User: The target is a Dyadobacter response regulator transcription factor, or possibly one domain of it: MLDNYKTSKKRDLLTPRQNEIARYLIQGLCTSFIAEKTGLHISTISTFKSAIFQKLGIDNVLKLKQILEADEN
The starting 72-residue minibinder is: SSLSAKTWLSILKKAFIDIEEESKKGLFTVKDLEKMMNDILEEIDDDNVEIKAIVRKKFEEFKAKKIAAENN

Folding the sequences together gives this model.
Amino acid sequence: MLDNYKTSKKRDLLTPRQNEIARYLIQGLCTSFIAEKTGLHISTISTFKSAIFQKLGIDNVLKLKQILEADEN
Amino acid sequence: SSLSAKTWLSILKKAFIDIEEESKKGLFTVKDLEKMMNDILEEIDDDNVEIKAIVRKKFEEFKAKKIAAENN
Repeated sequence: MLDNYKTSKKRDLLTPRQNEIARYLIQGLCTSFIAEKTGLHISTISTFKSAIFQKLGIDNVLKLKQILEADEN
Repeated sequence: SSLSAKTWLSILKKAFIDIEEESKKGLFTVKDLEKMMNDILEEIDDDNVEIKAIVRKKFEEFKAKKIAAENN
């Protein structure tokens, strides 16, 4: 089975905006920097993070990083 | 797949409590509240019409409280 199928399947759970935020989260960027990069209000970042985590069935950024890095292989 | 209405309500109840607390401290302008509302609405699937209506109503309440506080 190709790694691209796993990567595409995980990415398909997230909207483009959610994928962008997820990439910033795994880089360790702080919420103010994420808000600046995305144009979102800083006070809503935790809501978007919660939506991402619920869609992926995870509870921390380390698991998020593992998912996104596996998608790249 | 998209999040269910039940899941969105759970996320949003926590978010609304946090926003209300920070708004009582005077941290948000009306413009801030409108931006936050629009950001949240854009992430909720369009078929969750009831959830979007709840978000709009809650932020109208936040704005009304902000305006009332400024009139003391």
Where do they meet?

Model: The binder's first two helices and opening loop cover target R17, the G39–H41 loop, and a helical stretch from S43 to K55. Every structure here, and every gain, loss or tie, is a computational estimate rather than a measurement.

User: What do S1G, A15G and E42P do together? Binder S1 grazes target L13 and K55, A15 grazes target T47, and E42 forms a salt bridge with target R17.

Model: Computed binding stays about level, so the parent sequence stands. G1 still grazes the same residues, while G15 and P42 make no lasting contact. The bridge seems dispensable here, though new packing elsewhere may compensate.

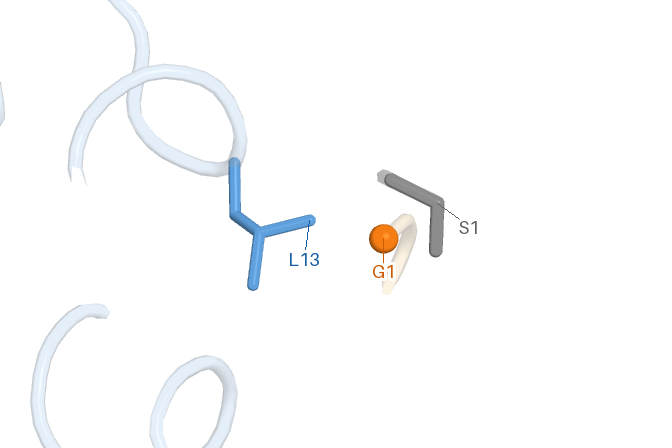
S1G beside target L13, with old side chains gray, new ones orange and target residues blue. Only one of the repeated predictions is pictured each time, with dashes for its possible hydrogen bonds; the text goes by what most predictions agree on, which may be fewer bonds.

User: What about I11V, M36Q and E43Q? Binder I11 rests on target S50 and A51, M36 on target H41 and T44, and E43 on target R17 and F48.

Model: This mutant is far inferior by the score, with no reliable placement on the target. Shrinking one hydrophobic contact and making another polar may weaken the packing.

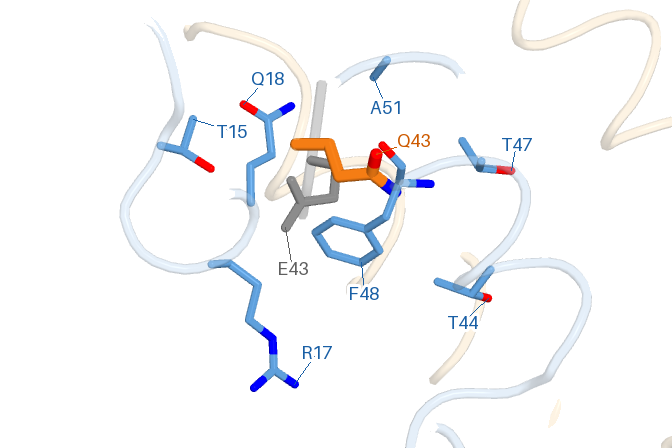
E43Q with target R17, T47 and F48.

User: Suppose E43Q comes with F28H and E42A instead? Binder F28 lies against target H41 and S43.

Model: Predicted binding hardly moves, and nothing is kept. H28 only brushes target S43, A42 loses the bridge, and Q43 packs against target T47 and F48. Since E43Q is tolerated here, the previous loss more likely involves I11V or M36Q.

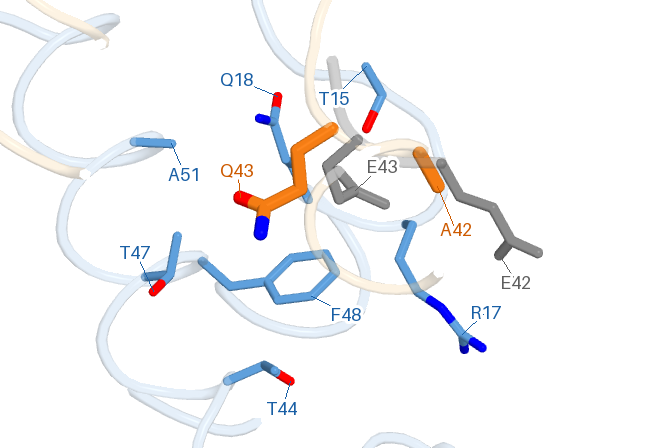
E43Q and E42A near target R17, T47 and F48.

User: And D32S with K35S? Binder D32 hydrogen-bonds to target H41, while K35 bonds to the target's G39 backbone and leans on its L40 and H41.

Model: Computed binding goes down sharply, leaving no dependable model. Serines are probably too short to hold this target loop.

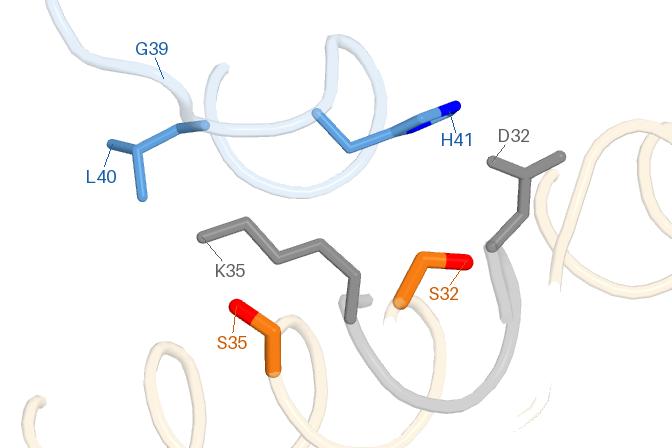
K35S and D32S beside target G39, L40 and H41.

User: How about S1N and E43K, at the tip grazing target K55 and the glutamate against target R17 and F48?

Model: By the score, the pair is far inferior, and its placement is uncertain. Lysine may be repelled by target R17, though its effect is not isolated.

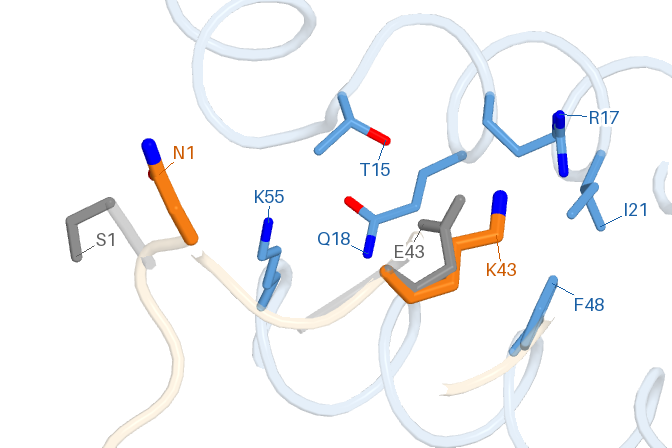
E43K and S1N laid onto the parent's pose, with target R17, F48 and K55.

User: What happens with M36Y and D39Y? Binder M36 touches target H41 and T44; D39 touches target L40 and bonds to the target's H41 backbone.

Model: Computed binding goes up greatly, making this the parent sequence. Y36 packs on target T44 and T47 and hydrogen-bonds to the latter, while Y39 lies against target R17, L40 and F48. The rings plausibly cover more nonpolar surface while offering hydroxyls to polar neighbors, but neither earns the credit alone.

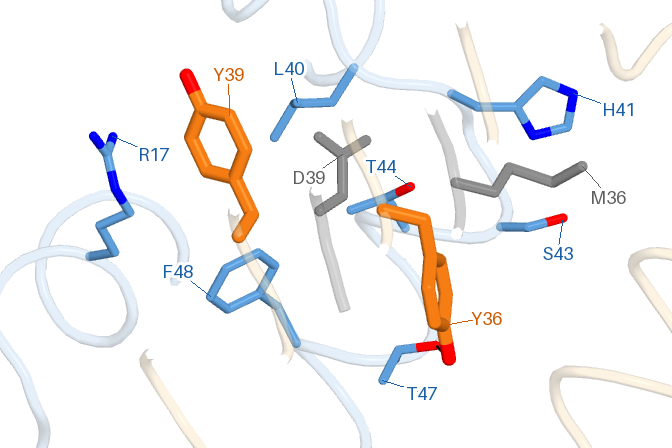
D39Y and M36Y among target R17, L40, T44, T47 and F48.

User: What of I11M, I40M and E43N? Binder I11 sits on target S50 and A51, and I40 on target T44, T47 and F48. E43 now hydrogen-bonds to target T15 and Q18.

Model: Predicted binding goes down steeply. Without a trustworthy complex, contacts cannot say which substitution is responsible.

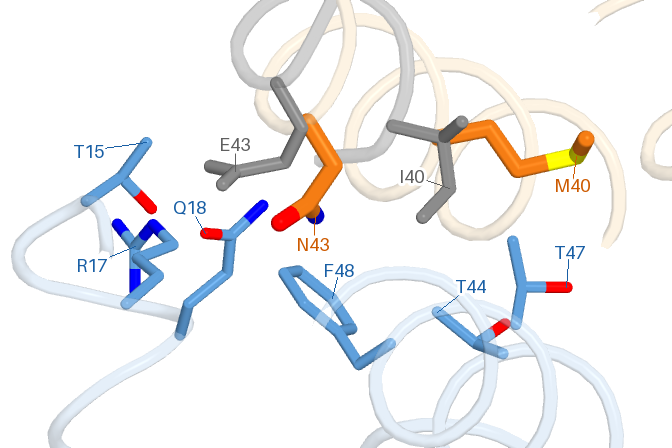
E43N and I40M laid onto the parent's pose, near target Q18, T44 and F48.

User: And I40M and E43N with L27K? Binder L27 hydrogen-bonds through its backbone to target H41.

Model: This mutant is superior by the score and becomes the parent sequence. The binder shifts: K27 loses steady contact and M40 rests on target T44. N43 hydrogen-bonds to target Q18 and T47 and packs on target F48, a network that may suit a short amide. The contrast with the previous mutant suggests that I11M hurts, L27K helps, or both.

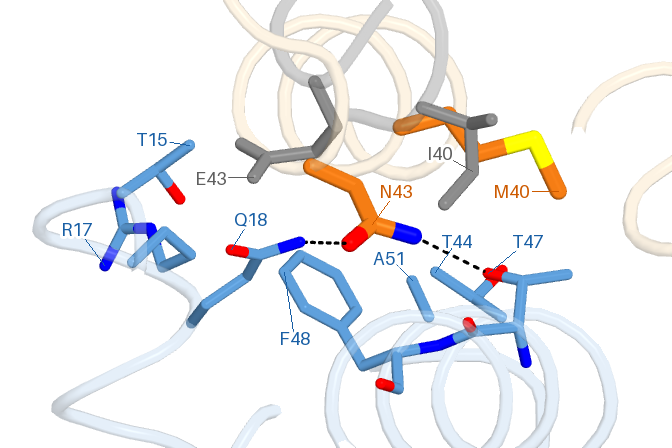
E43N and I40M with target Q18, T44, T47 and F48.

User: What do L3I, F28Q and F62I do? Binder L3 lies on target A51, Q54 and K55, F28 touches target H41, and F62 has no regular target contact.

Model: Computed binding goes up, and all three enter the parent sequence. I3 keeps the same partners, Q28 merely skims target H41, and I62 stays off the interface. Binder T7 regains a contact with target Q54, but the contacts do not clearly explain the gain.

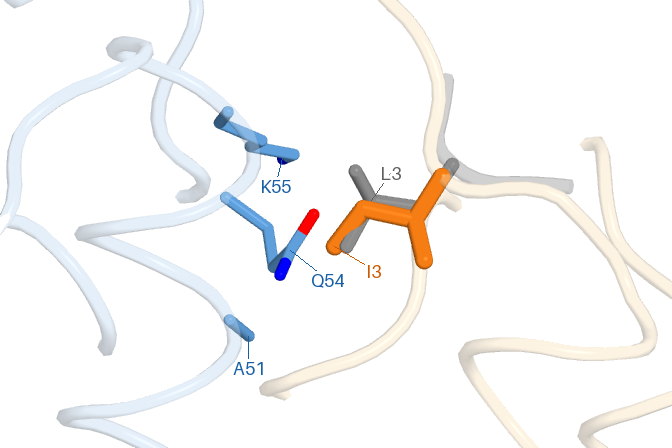
L3I against target A51, Q54 and K55.

User: Consider I11Y, E22Y and Y36I. Binder I11 now packs on target T47 and S50, E22 hydrogen-bonds to target H41, and Y36 covers target L40 and H41.

Model: The result is far inferior by the score. Y11 gains a hydrogen bond to target Q54, but Y22 loses the one to target H41, and I36 only skims the surface. Binder K35 also loses its bond to the target's T38 backbone, so a looser hold on that region may outweigh the gain.

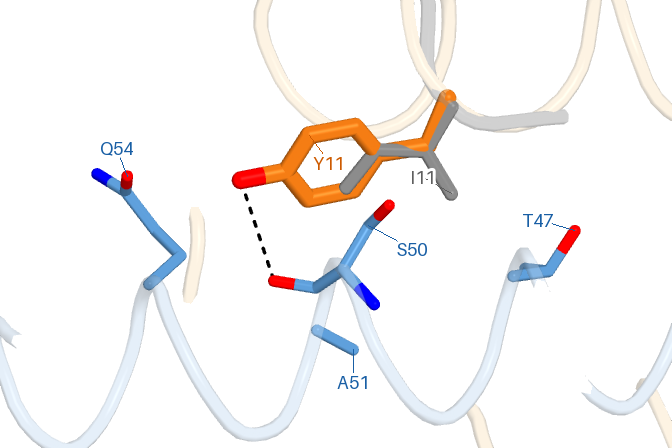
I11Y with target T47, S50, A51 and Q54.

User: What about I11N and I19Q? These binder isoleucines touch target T47 and S50, and target H41, respectively.

Model: A large drop in computed binding follows, with no credible docking. Amides may be poor replacements for this hydrophobic face of the first helix.

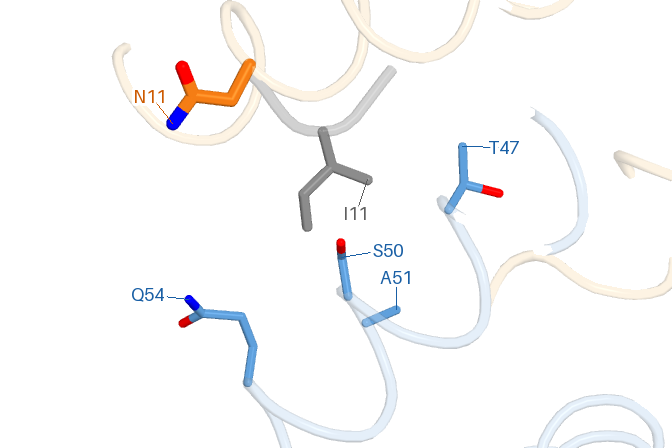
I11N laid onto the parent's pose, near target T47 and S50.

User: And L12D, D18E and D45A? Binder L12 brushes target T47, D18 hydrogen-bonds to target S43, and D45 pairs with target K55.

Model: Predicted binding goes down heavily, and the arrangement is unresolved. Alanine cannot keep the salt bridge, and aspartate at 12 might disturb the binder's fold.

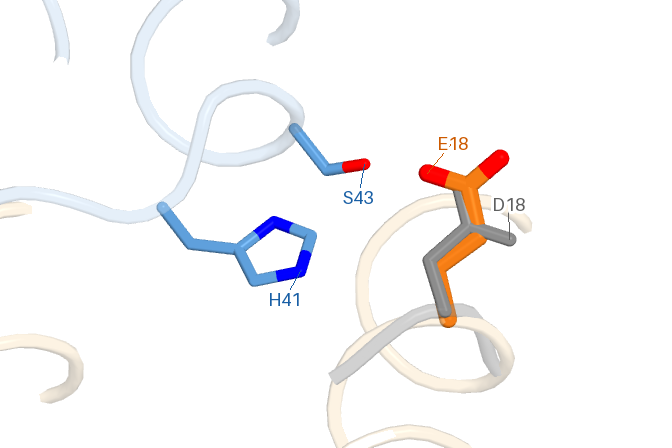
D18E laid onto the parent's pose, beside target H41 and S43.

User: How do S1N, M40L and E42Y fare? Binder S1 grazes target L13 and K55, M40 touches target T44, and E42 bridges to target R17, its backbone bonding to target T15.

Model: They are far inferior by the score. N1 skims target K55 and L40 of the binder adds target T47. Y42 only packs on target R17, which also loses a hydrogen bond from binder Y39. Those polar links may matter in this pose, although E42 was replaceable in the starting design.

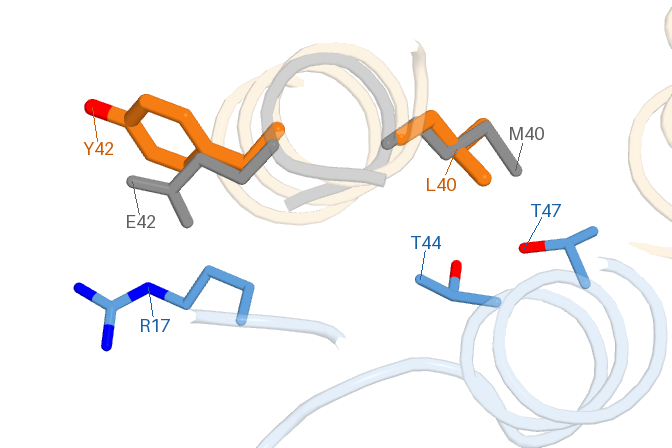
E42Y and M40L with target R17, T44 and T47.

User: What about I3W, T7S and Y39D? Binder I3 meets target A51, Q54 and K55, T7 meets target Q54, and Y39 spans target R17, L40 and F48.

Model: Computed binding goes down a long way. W3 keeps the same partners, S7 hardly reaches target Q54, and D39 retains only target L40. Losing the ring's coverage is a likely contributor.

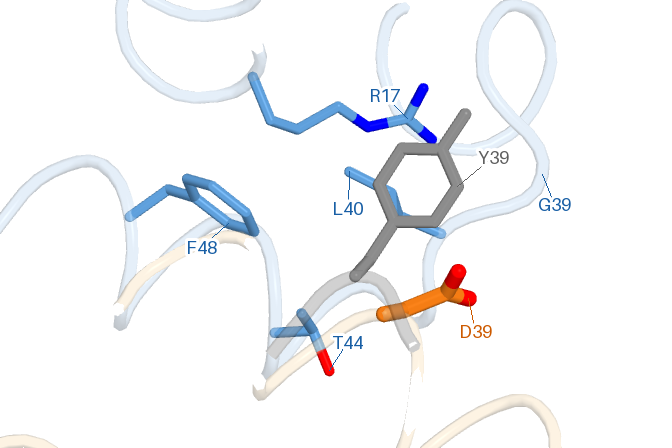
Y39D near target R17, L40 and F48.

User: And Y39E, E42Q and I44R? Binder Y39 and E42 both engage target R17, while I44 grazes target T15.

Model: The score puts this mutant far below the parent, with no convincing pose. Removing both the ring and the original salt bridge may leave target R17 poorly held.

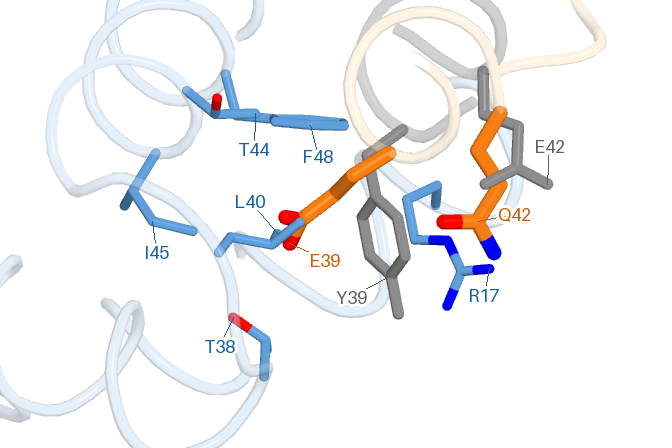
Y39E and E42Q laid onto the parent's pose, near target R17, L40 and F48.

User: What happens with D18L and Y36F? Binder D18 bonds to target S43, and Y36 lies on target L40 and H41.

Model: Predicted binding goes down markedly, and no placement is secure. Leucine cannot make aspartate's hydrogen bond and phenylalanine lacks tyrosine's hydroxyl; either loss could matter.

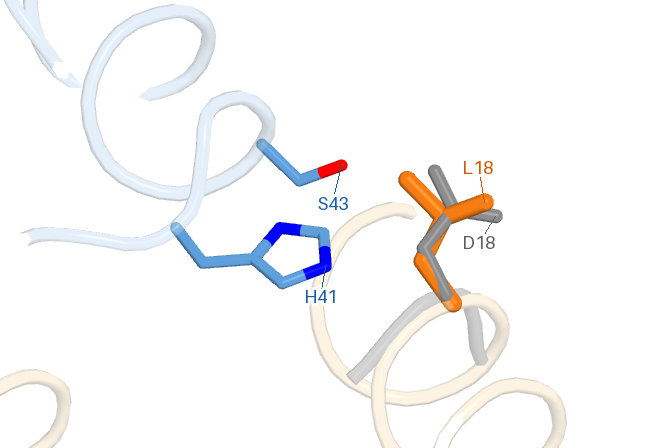
D18L laid onto the parent's pose, beside target H41 and S43.

User: And Y36F with I19M and E22D? Binder I19 and E22 both touch target H41, the glutamate with a hydrogen bond.

Model: This is far inferior by the score. All three keep their partners, though binder K35 loses its bond to the target's T38 backbone. The contacts explain little of so large a drop.

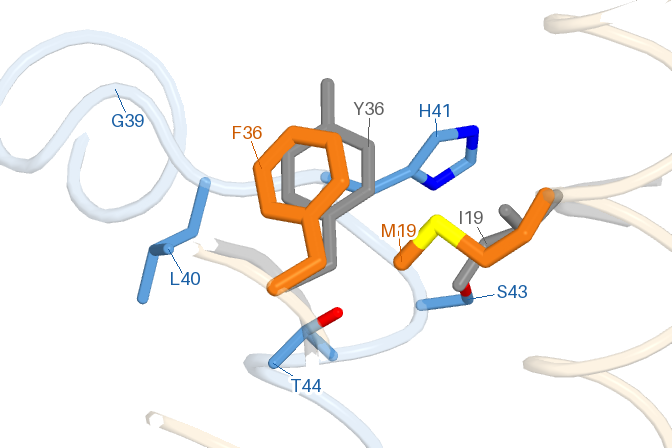
Y36F and I19M near target L40 and H41.

User: Which design comes out best?

Model: The one carrying L3I, L27K, F28Q, M36Y, D39Y, I40M, E43N and F62I. Its modelled interface is confident, and its computed binding is far above the start's.

Its sequence is: SSISAKTWLSILKKAFIDIEEESKKGKQTVKDLEKYMNYMLENIDDDNVEIKAIVRKKFEEIKAKKIAAENN

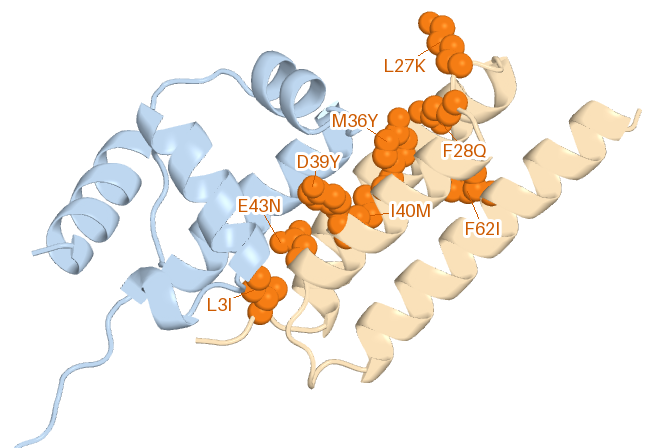
The final complex, target pale blue and binder pale orange, with changed side chains as orange spheres.

User: What does this target want from a binder?

Model: The predictions favor tyrosines at binder 36 and 39, covering target L40, H41, R17 and F48. They favor compact hydrophobic residues along the target helix: binder I3 by target A51, I11 on target T47 and S50, and M40 on target T44, plus I19 on target H41.

Polar partners surround that packing. Binder N43 bonds to target Q18 and T47, D18 to target S43, E22 to target H41, and K35 to the target's T38 backbone. The binder's acidic E42 and D45 meet target R17 and K55.

The predictions disfavor replacing binder I11 or either tyrosine, shortening K35, placing lysine at 43, or stripping those polar links. Because substitutions always come in groups, each preference for a single position remains an inference.